Q: What surface does the binder cover? The target is a 4Fe-4S dicluster domain-containing protein from a Euryarchaeota archaeon, and the binder is an antibody Fv.

Target: MSETKIEGSAYPEIDADECKGCRRCIVACPRKLLRLAPKVNRKGFTPAEYIGEGCTGCAICFYNCPEPYAIAIHDNRKGKA

Starting binder: VH: QVQLVQSGAEVKKPGSSVKVSCKASGGDFNRQATSWVRQAPGQGLEWMGWILPSYSEANYAQKFQGRVIITADESSNTAYMELNSLKSEDTAVYYCAKDYTDDDDGSSVIRPFAFDIWGQGTMVTVSS VL: DIVLTQTPLSLPVSLGDQASISCRSSQSLESSSGRTALHWYLQKPGQSPKLLIYKASERLSGVPDRFSGSGSGTDFTLKISRVEAEDLGVYFCSQDRQRPPPTFGAGTKLELK

Modelled complex:
């Protein structure tokens, strides 16, 4: 799903099937922009999800996550102009 | 394009301390961690720890816990690594490094612990 | 800590040869969804390491297609189809499946015969 490309915005992409629901990213986000998803993933974990707005691209959630590939920070505020 | 420039080589006596600087030019210093990695002569690479300036906390490899202090100065875009109680085994080249960032569909995506940008290295020699 | 074992430690070649370097992990490097947390670096003489291959097989921008990475689980290979002078140096594998700490192989020195 590539429907969130908005110029001048940042967001955390969370791969639901990589996330094991440890909540470190939720606790760490200074703007409280992450929550537990309503459904479990294929491995039976309740993954984190982004609420959909407000991210500044600070990367704190990403660097607190112990699972490789579970979080990626998209920052398209540098879109070429 | 990001560049990392480190302080010059140092010769130290056992029991002393060394503090290596790593100045970033370009990129977003505050939103990307700086890692420190060392390489003893003729040996492989050893990760020491990292700091994310926006979080204000450093993380250390267990081997170095209690001897290493990693800090960052946002105003100068400079990270520092201080290693205390030096021993001859600490003789190594010390690198700062940043995670790989790729451009994917016009956005920058950080790929953790795949170090794409490295400083030139700082040789620290510990000898009596 | 995950131990990465590289073979060979030294690989003498002539220019134009094919080269093959192995990296073996003490534990699986597969993520929950099957992505591989293994990367390859080249350190040319007197230089800092340079990232070549991400996630076992993905070449970074600007890395020639004569470099290819493969493998999964615990066994990984970097191949160079035709060695050029600029390829000489030490190749390291690294992992971030278990982090902290990321760990590195001891290196394979690619050198002229």
């Amino acid at each position: 799903m590539s429907e969130t490309k908005i110029e001048g915005s940042a967001y955390p992409e969370i791969d639901a099937d990589e996330c094991k629901g440890c909540r470190r990213c939720i606790v760490a986000c200074p703007r409280k922009l992450l929550r537990l998803a309503p459904k479990v993933n294929r491995k039976g974990f309740t993954p984190a999800e982004y609420i959909g707005e407000g991210c500044t691209g600070c990367a704190i959630c990403f660097y607190n996550c112990p699972e490789p590939y579970a979080i990626a920070i998209h920052d398209n505020r540098k879109g070429k102009a | 394009q990001v560049q990392l420039v480190q302080s010059g080589a140092e010769v130290k006596k056992p029991g002393s301390s060394v503090k290596v600087s790593c100045k970033a030019s370009g990129g977003d210093f505050n939103r990307q961690a700086t890692s420190w990695v060392r390489q003893a002569p003729g040996q492989g690479l050893e990760w020491m720890g990292w700091i994310l300036p926006s979080y204000s906390e450093a993380n250390y490899a267990q081997k170095f816990q209690g001897r290493v202090i990693i800090t960052a100065d946002e105003s100068s875009n400079t990270a520092y690594m201080e290693l205390n109680s030096l021993k001859s085994e600490d003789t190594a080249v010390y690198y700062c490094a940043k995670d790989y960032t790729d451009d994917d569909d016009g956005s920058s995506v950080i790929r953790p612990f795949a170090f794409d940008i490295w400083g030139q290295g700082t040789m620290v020699t510990v000898s009596s | 800590d995950i131990v990465l074992t590289q073979t060979p430690l030294s690989l003498p070649v002539s220019l134009g040869d094919q080269a093959s370097i192995s990296c073996r992990s003490s534990q699986s490097l597969e993520s929950s969804s099957g992505r591989t947390a293994l990367h390859w670096y080249l350190q040319k003489p007197g230089q800092s390491p340079k990232l070549l291959i991400y996630k076992a097989s993905e070449r970074l921008s600007g890395v020639p297609d004569r470099f290819s990475g493969s493998g999964s689980g615990t066994d990984f290979t970097l191949k160079i189809s035709r060695v050029e002078a600029e390829d000489l140096g030490v190749y390291f594998c690294s992992q971030d499946r278990q982090r902290p700490p990321p760990t590195f192989g001891a290196g394979t020195k690619l050198e002229l015969k």

A: VH covers a helical patch bearing the target's I60, F62 and Y63, and runs along the strand leading to H74 and D75. VL meets the loops carrying P68, Y69 and the acidic D15 and E18. Numbering is sequential along each chain. Every structure and outcome here comes from a prediction model, and real binding may differ.

Q: The first round mutates VH D to N at position 99 and P to T at position 112. D99 hydrogen-bonds to the target's Y63, and P112 rests against F62. What happens?

A: The pair is predicted to bind more tightly and becomes the baseline. N99 keeps the hydrogen bond and also lies against Y63, while T112 meets Y69. Nearby, VH R111 gains a salt bridge to the target's E13, and VH F113 reaches F62. Removing a charge and a rigid proline may help CDR-H3 settle, though neither mutation is isolated.

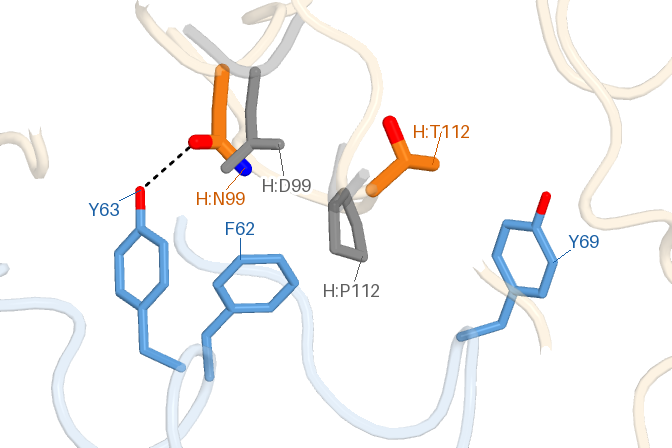
VH D to N at position 99 and P to T at position 112 near F62, Y63 and Y69, with old side chains gray, new ones orange and target residues blue. In every panel, a dashed line is a polar contact in that particular model; the discussion ignores those that don't recur across predictions.

Q: Next is VL S to G at position 32. The serine touches the target's E18 and hydrogen-bonds to it through the backbone.

A: Predicted binding is essentially unchanged, so the baseline stays. Glycine keeps the backbone bond, which probably makes the side chain dispensable.

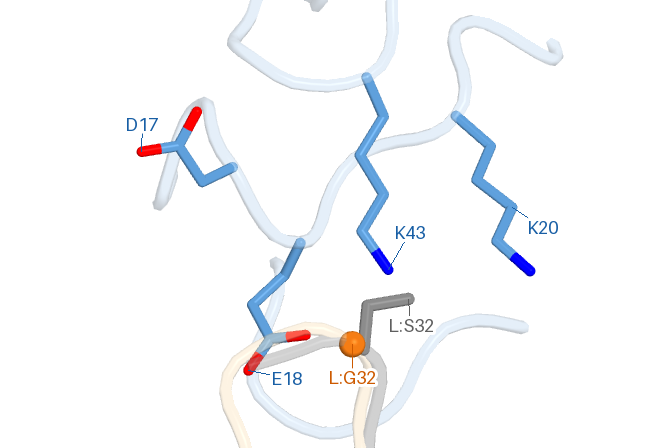
VL S to G at position 32, with the target's E18 and K20.

Q: What about VH R to W at position 111 with VL S to T at position 33? R111 pairs with E13 and touches A72; S33 hydrogen-bonds twice to E18.

A: This variant is predicted to bind more weakly and is dropped. W111 lies against Y69 and A72 but cannot form the salt bridge, and T33 trades its E18 bonds for contact with D15. Either polar loss could be responsible.

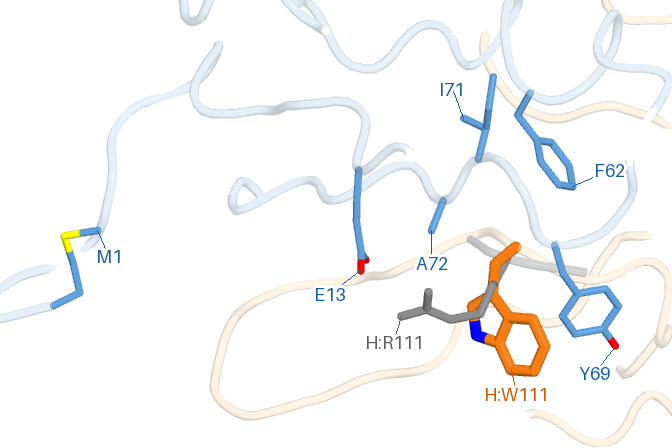
VH R to W at position 111, with the target's E13, Y69 and A72.

Q: Now VH takes R to H at position 31 and S to R at position 108. R31 bonds to T56's backbone and pairs with D75, but sits near the positive R77. S108 shares a backbone hydrogen bond with D75.

A: The prediction hardly moves, and the baseline stands. H31 only grazes the target, while R108 keeps the backbone bond. Relief from R77's repulsion may offset the lost bonds.

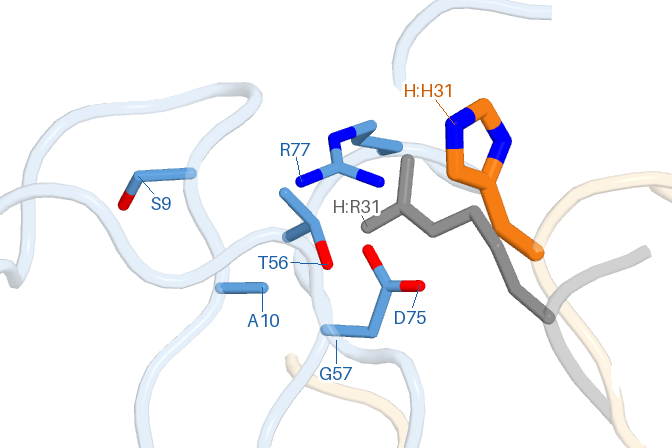
VH R to H at position 31, with the target's T56, D75 and R77.

Q: And VH S to I at position 108 with T to S at position 112? S108 has that D75 bond, and T112 touches Y69.

A: Together they are predicted to destabilize the complex, so neither is kept. I108 retains the bond and reaches R77 and K80, but S112 scarcely meets Y69, and VL S31 and S33 lose their bonds to E18. Losing threonine's methyl group may loosen the fit, although isoleucine could also be at fault.

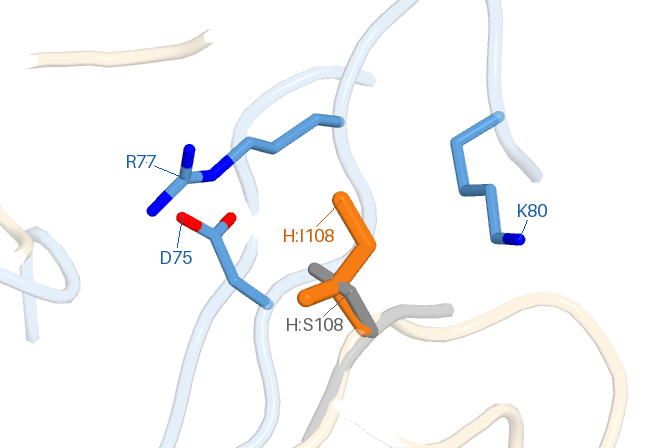
VH S to I at position 108, with the target's D75, R77 and K80.

Q: The next round combines VH R to M at position 111 with VL S to K at position 31. R111 holds E13, while S31 hydrogen-bonds to E18 and touches Y69.

A: Much weaker binding is predicted, and the pair is discarded. M111 contacts Y69 and A72 but gives up the salt bridge. K31 forms one with E18, yet may crowd P68 and Y69. A new charge pair evidently does not guarantee a gain.

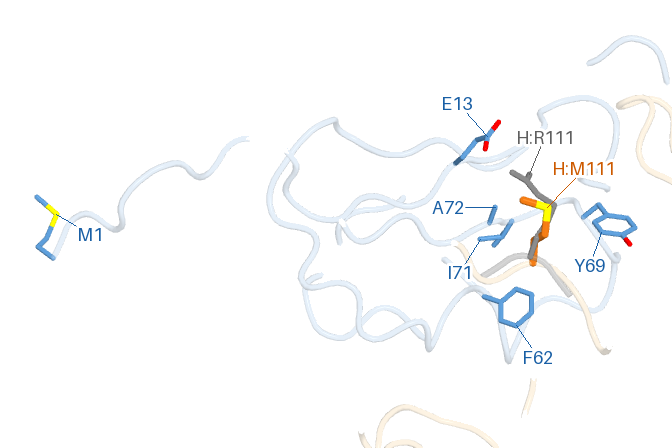
VH R to M at position 111, with the target's E13, Y69 and A72.

Q: How about VH A to E at position 33 with VL S to F at position 31? A33 sits against Y63, and S31 lies between E18 and Y69.

A: These are predicted to destabilize the complex greatly, and are set aside. The model cannot place the binder reliably, so the new contacts are unknown. Both replace small residues with larger ones, and crowding is a plausible cause.

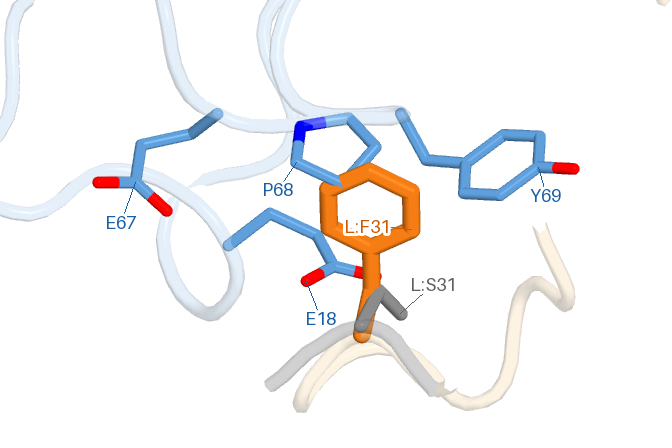
VL S to F at position 31, overlaid on the earlier design's pose, near the target's E18, P68 and Y69.

Q: Consider VH F to Y at position 113, where phenylalanine contacts the target's F62 and Y63.

A: Predicted stability is about level, leaving the baseline in place. Tyrosine keeps both contacts and adds P68, while hydrogen bonds elsewhere are both gained and lost. The shared ring seems to be what counts.

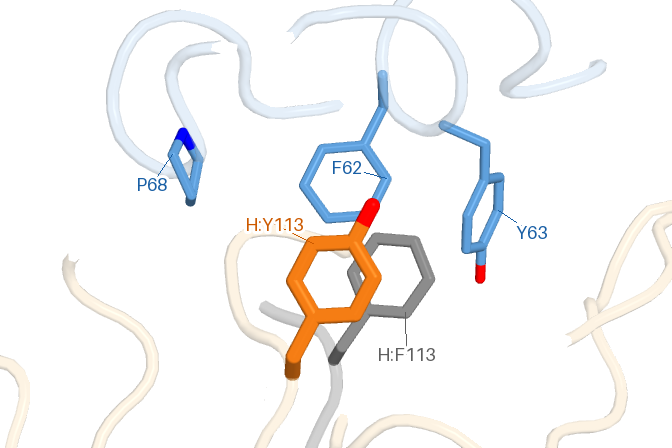
VH F to Y at position 113, with the target's F62, Y63 and P68.

Q: What does VH N to M at position 99 do? N99 both touches and hydrogen-bonds to Y63.

A: It is predicted to bind more weakly, so asparagine stays. Methionine touches Y63 without the hydrogen bond. A compact polar group may fit better, though the previous round loses that same bond at no net cost.

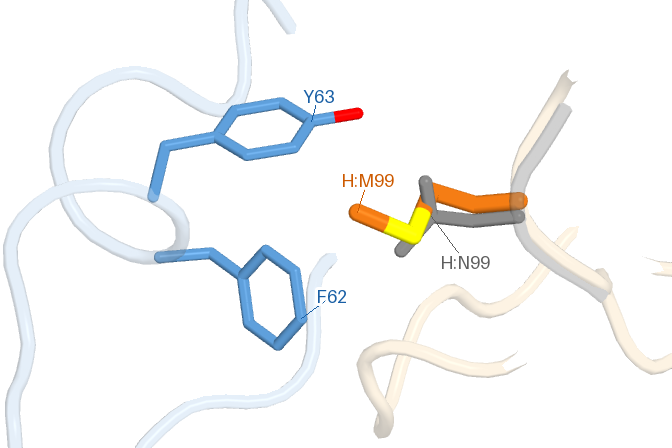
VH N to M at position 99, with the target's F62 and Y63.

Q: Next come VH G to D at position 106 and S to M at position 107. G106 skims N76 and K78; S107 hydrogen-bonds to N76.

A: The model expects similar binding, and the baseline holds. D106 stays at the fringe, while M107 spreads over Y11, H74, D75 and N76. That broader contact may just repay the lost hydrogen bond.

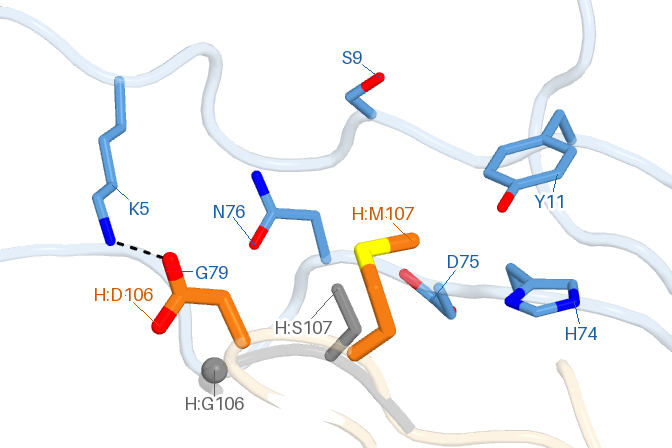
VH G to D at position 106 and S to M at position 107, near the target's Y11, H74, D75 and N76.

Q: And VH V to Y at position 109, where valine leans on the target's H74?

A: Tyrosine is predicted to destabilize the complex and is not kept. It also touches H74, so the contacts offer little explanation. Valine's preference for an extended backbone may suit this stretch beside the target's strand.

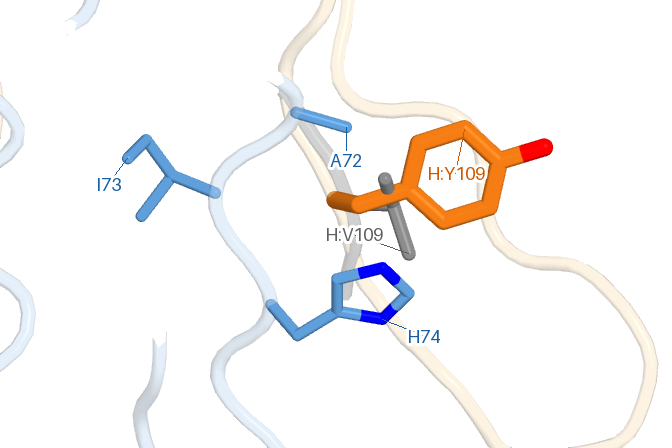
VH V to Y at position 109, with the target's A72, I73 and H74.

Q: This round pairs VH I to V at position 110 with VL R to S at position 35. I110 touches F62 and bonds to I73 backbone to backbone. R35 forms salt bridges with D15 and E18 and touches Y69.

A: The combination is predicted to bind more weakly and is dropped. V110 keeps its contacts and also touches I73, whereas S35 retains only Y69. The lost salt bridges are the obvious suspect, but valine's effect is not separated.

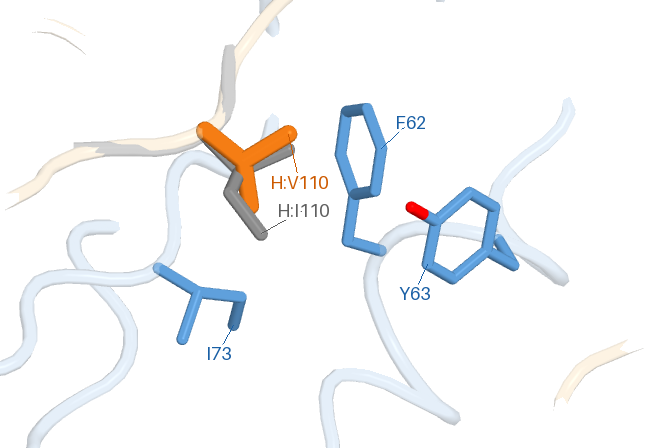
VH I to V at position 110, with the target's F62, Y63 and I73.

Q: Suppose VH I to V at position 110 comes with VL S to G at position 31 instead. I110 again starts on F62 and I73, and S31 on E18 and Y69.

A: The predicted complex is far less stable, so the baseline remains. V110 makes the same contacts as in the previous round, while G31 hardly reaches E18. Glycine removes the hydroxyl and may make CDR-L1 too flexible; valine may contribute too.

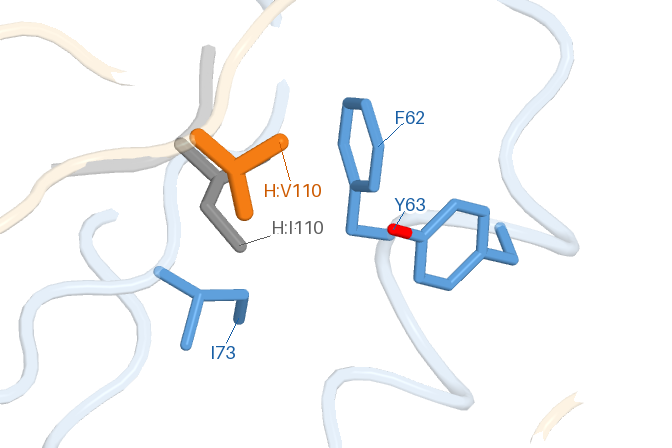
VH I to V at position 110, with the target's F62 and I73.

Q: What of VH I to L at position 110 alone, from those same F62 and I73 contacts?

A: Leucine is predicted to stabilize the complex and enters the baseline. It keeps both contacts and adds Y63. Branching farther from the backbone probably lets it reach both aromatic rings, which neither isoleucine nor valine does.

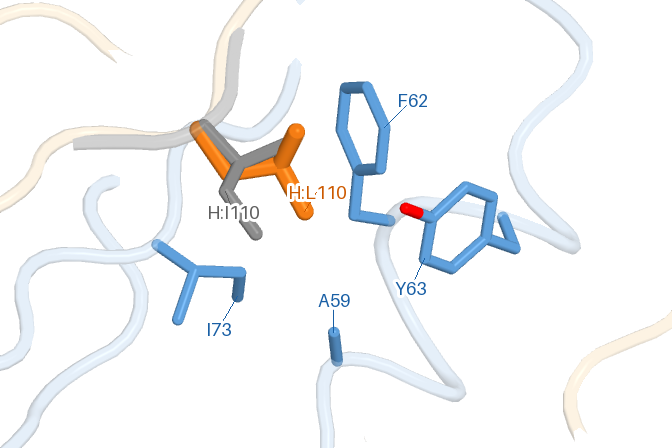
VH I to L at position 110, with the target's F62, Y63 and I73.

Q: Then come VH R to E at position 31 and L to I at position 110. R31 now bonds to T56 and K78, still near R77, and L110 spans F62 and Y63.

A: This pair is predicted to bind far more weakly and is discarded. I110 loses Y63, undoing the previous gain. E31 pairs with K78 but loses the T56 bond and approaches the negative D75, which may add to the cost.

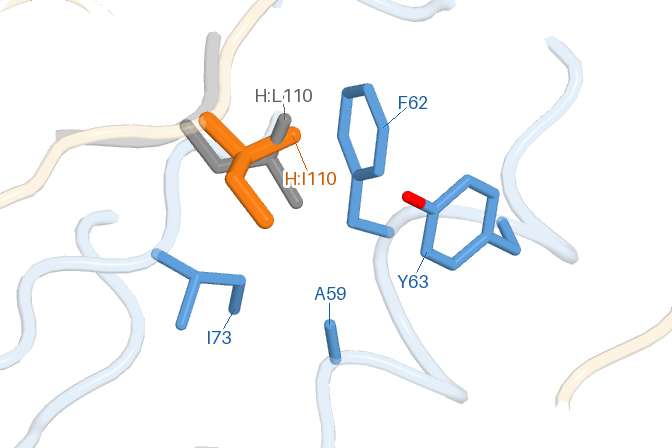
VH L to I at position 110, with the target's F62, Y63 and I73.

Q: How does VH S to N at position 108 fare? The serine has its backbone bond to D75 and now touches K78.

A: No clear change is predicted, so serine stays. Asparagine loses K78 but keeps the D75 bond, as arginine and isoleucine do, suggesting that this position works mainly through its backbone.

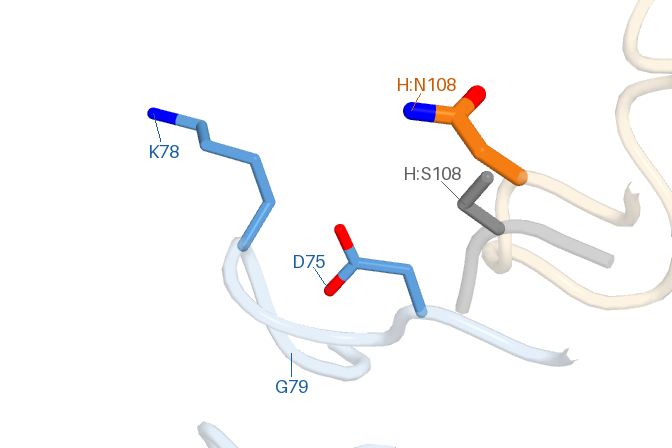
VH S to N at position 108, with the target's D75 and K78.

Q: Now take VH E to M at position 57 with VL R to Y at position 97. E57 has no consistent target contact, and R97 currently pairs with E18.

A: Tighter binding is predicted, and both join the baseline. M57 reaches the target's I60, and Y97 lies against P68. Each trades a charge for contact with a nonpolar side chain, which may explain the gain, though their shares are unknown.

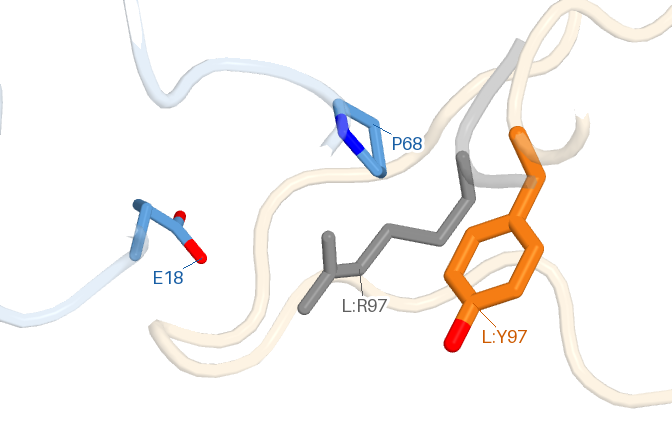
VL R to Y at position 97, with the target's E18 and P68.

Q: And VL S to T at position 31, where serine hydrogen-bonds to E18?

A: Predicted binding stays about the same, as does the baseline. Threonine keeps the bond and also touches P68 and Y69. Unlike lysine, phenylalanine or glycine, it offers a small hydroxyl-bearing side chain, which is probably why it is tolerated.

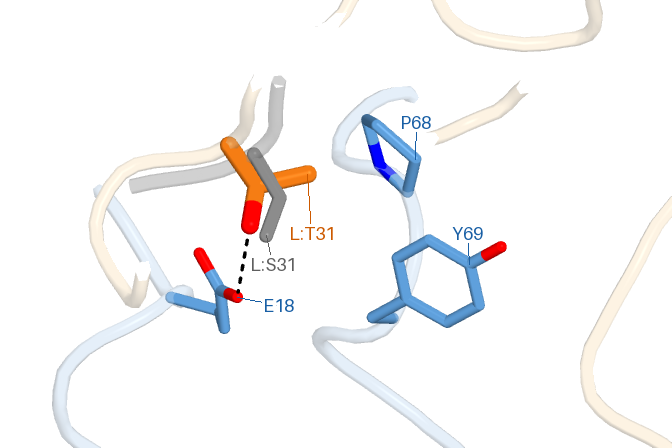
VL S to T at position 31, with the target's E18, P68 and Y69.

Q: Which design is best overall?

A: The one carrying VH M57, N99, L110 and T112 with VL Y97. It is predicted to bind much more tightly than the start, with a confidently modelled interface.

Final binder: VH: QVQLVQSGAEVKKPGSSVKVSCKASGGDFNRQATSWVRQAPGQGLEWMGWILPSYSMANYAQKFQGRVIITADESSNTAYMELNSLKSEDTAVYYCAKNYTDDDDGSSVLRTFAFDIWGQGTMVTVSS VL: DIVLTQTPLSLPVSLGDQASISCRSSQSLESSSGRTALHWYLQKPGQSPKLLIYKASERLSGVPDRFSGSGSGTDFTLKISRVEAEDLGVYFCSQDYQRPPPTFGAGTKLELK

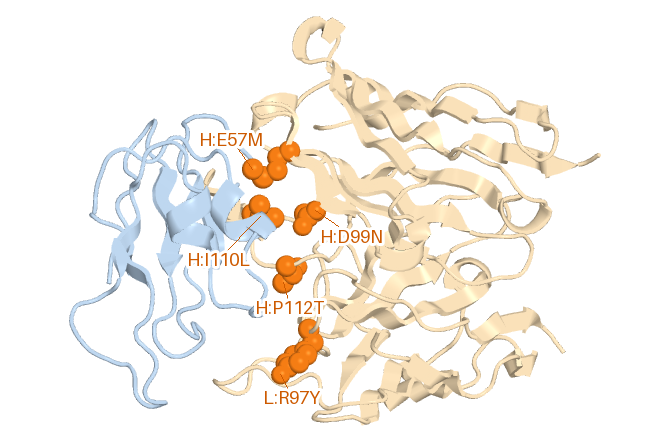
The final complex, with the target pale blue, the binder pale orange and side chains that differ from the start as orange spheres.

Q: So what does this target want from a binder?

A: The predictions favor close nonpolar contact over its I60, F62, Y63 and P68. That means leucine at VH 110, an aromatic ring at VH 113 and the combination of VH M57 with VL Y97, alongside the unchanged VH W50 and L52. They also favor compact side chains nearby: A33, N99, V109 and T112 in VH. VH 108 and 110 pair with the target's backbone at D75 and I73.

The acidic E13, D15 and E18 appear best served by arginines at VH 111 and VL 35, serine or threonine at VL 31 and serine at VL 33, although much of that evidence comes from paired mutations. VL 32 and VH 106 to 108 look more forgiving. The predictions argue against removing those arginines, enlarging VH 33, 99 or 109, putting glycine or a bulky residue at VL 31, and placing glutamate at VH 31 beside the target's D75.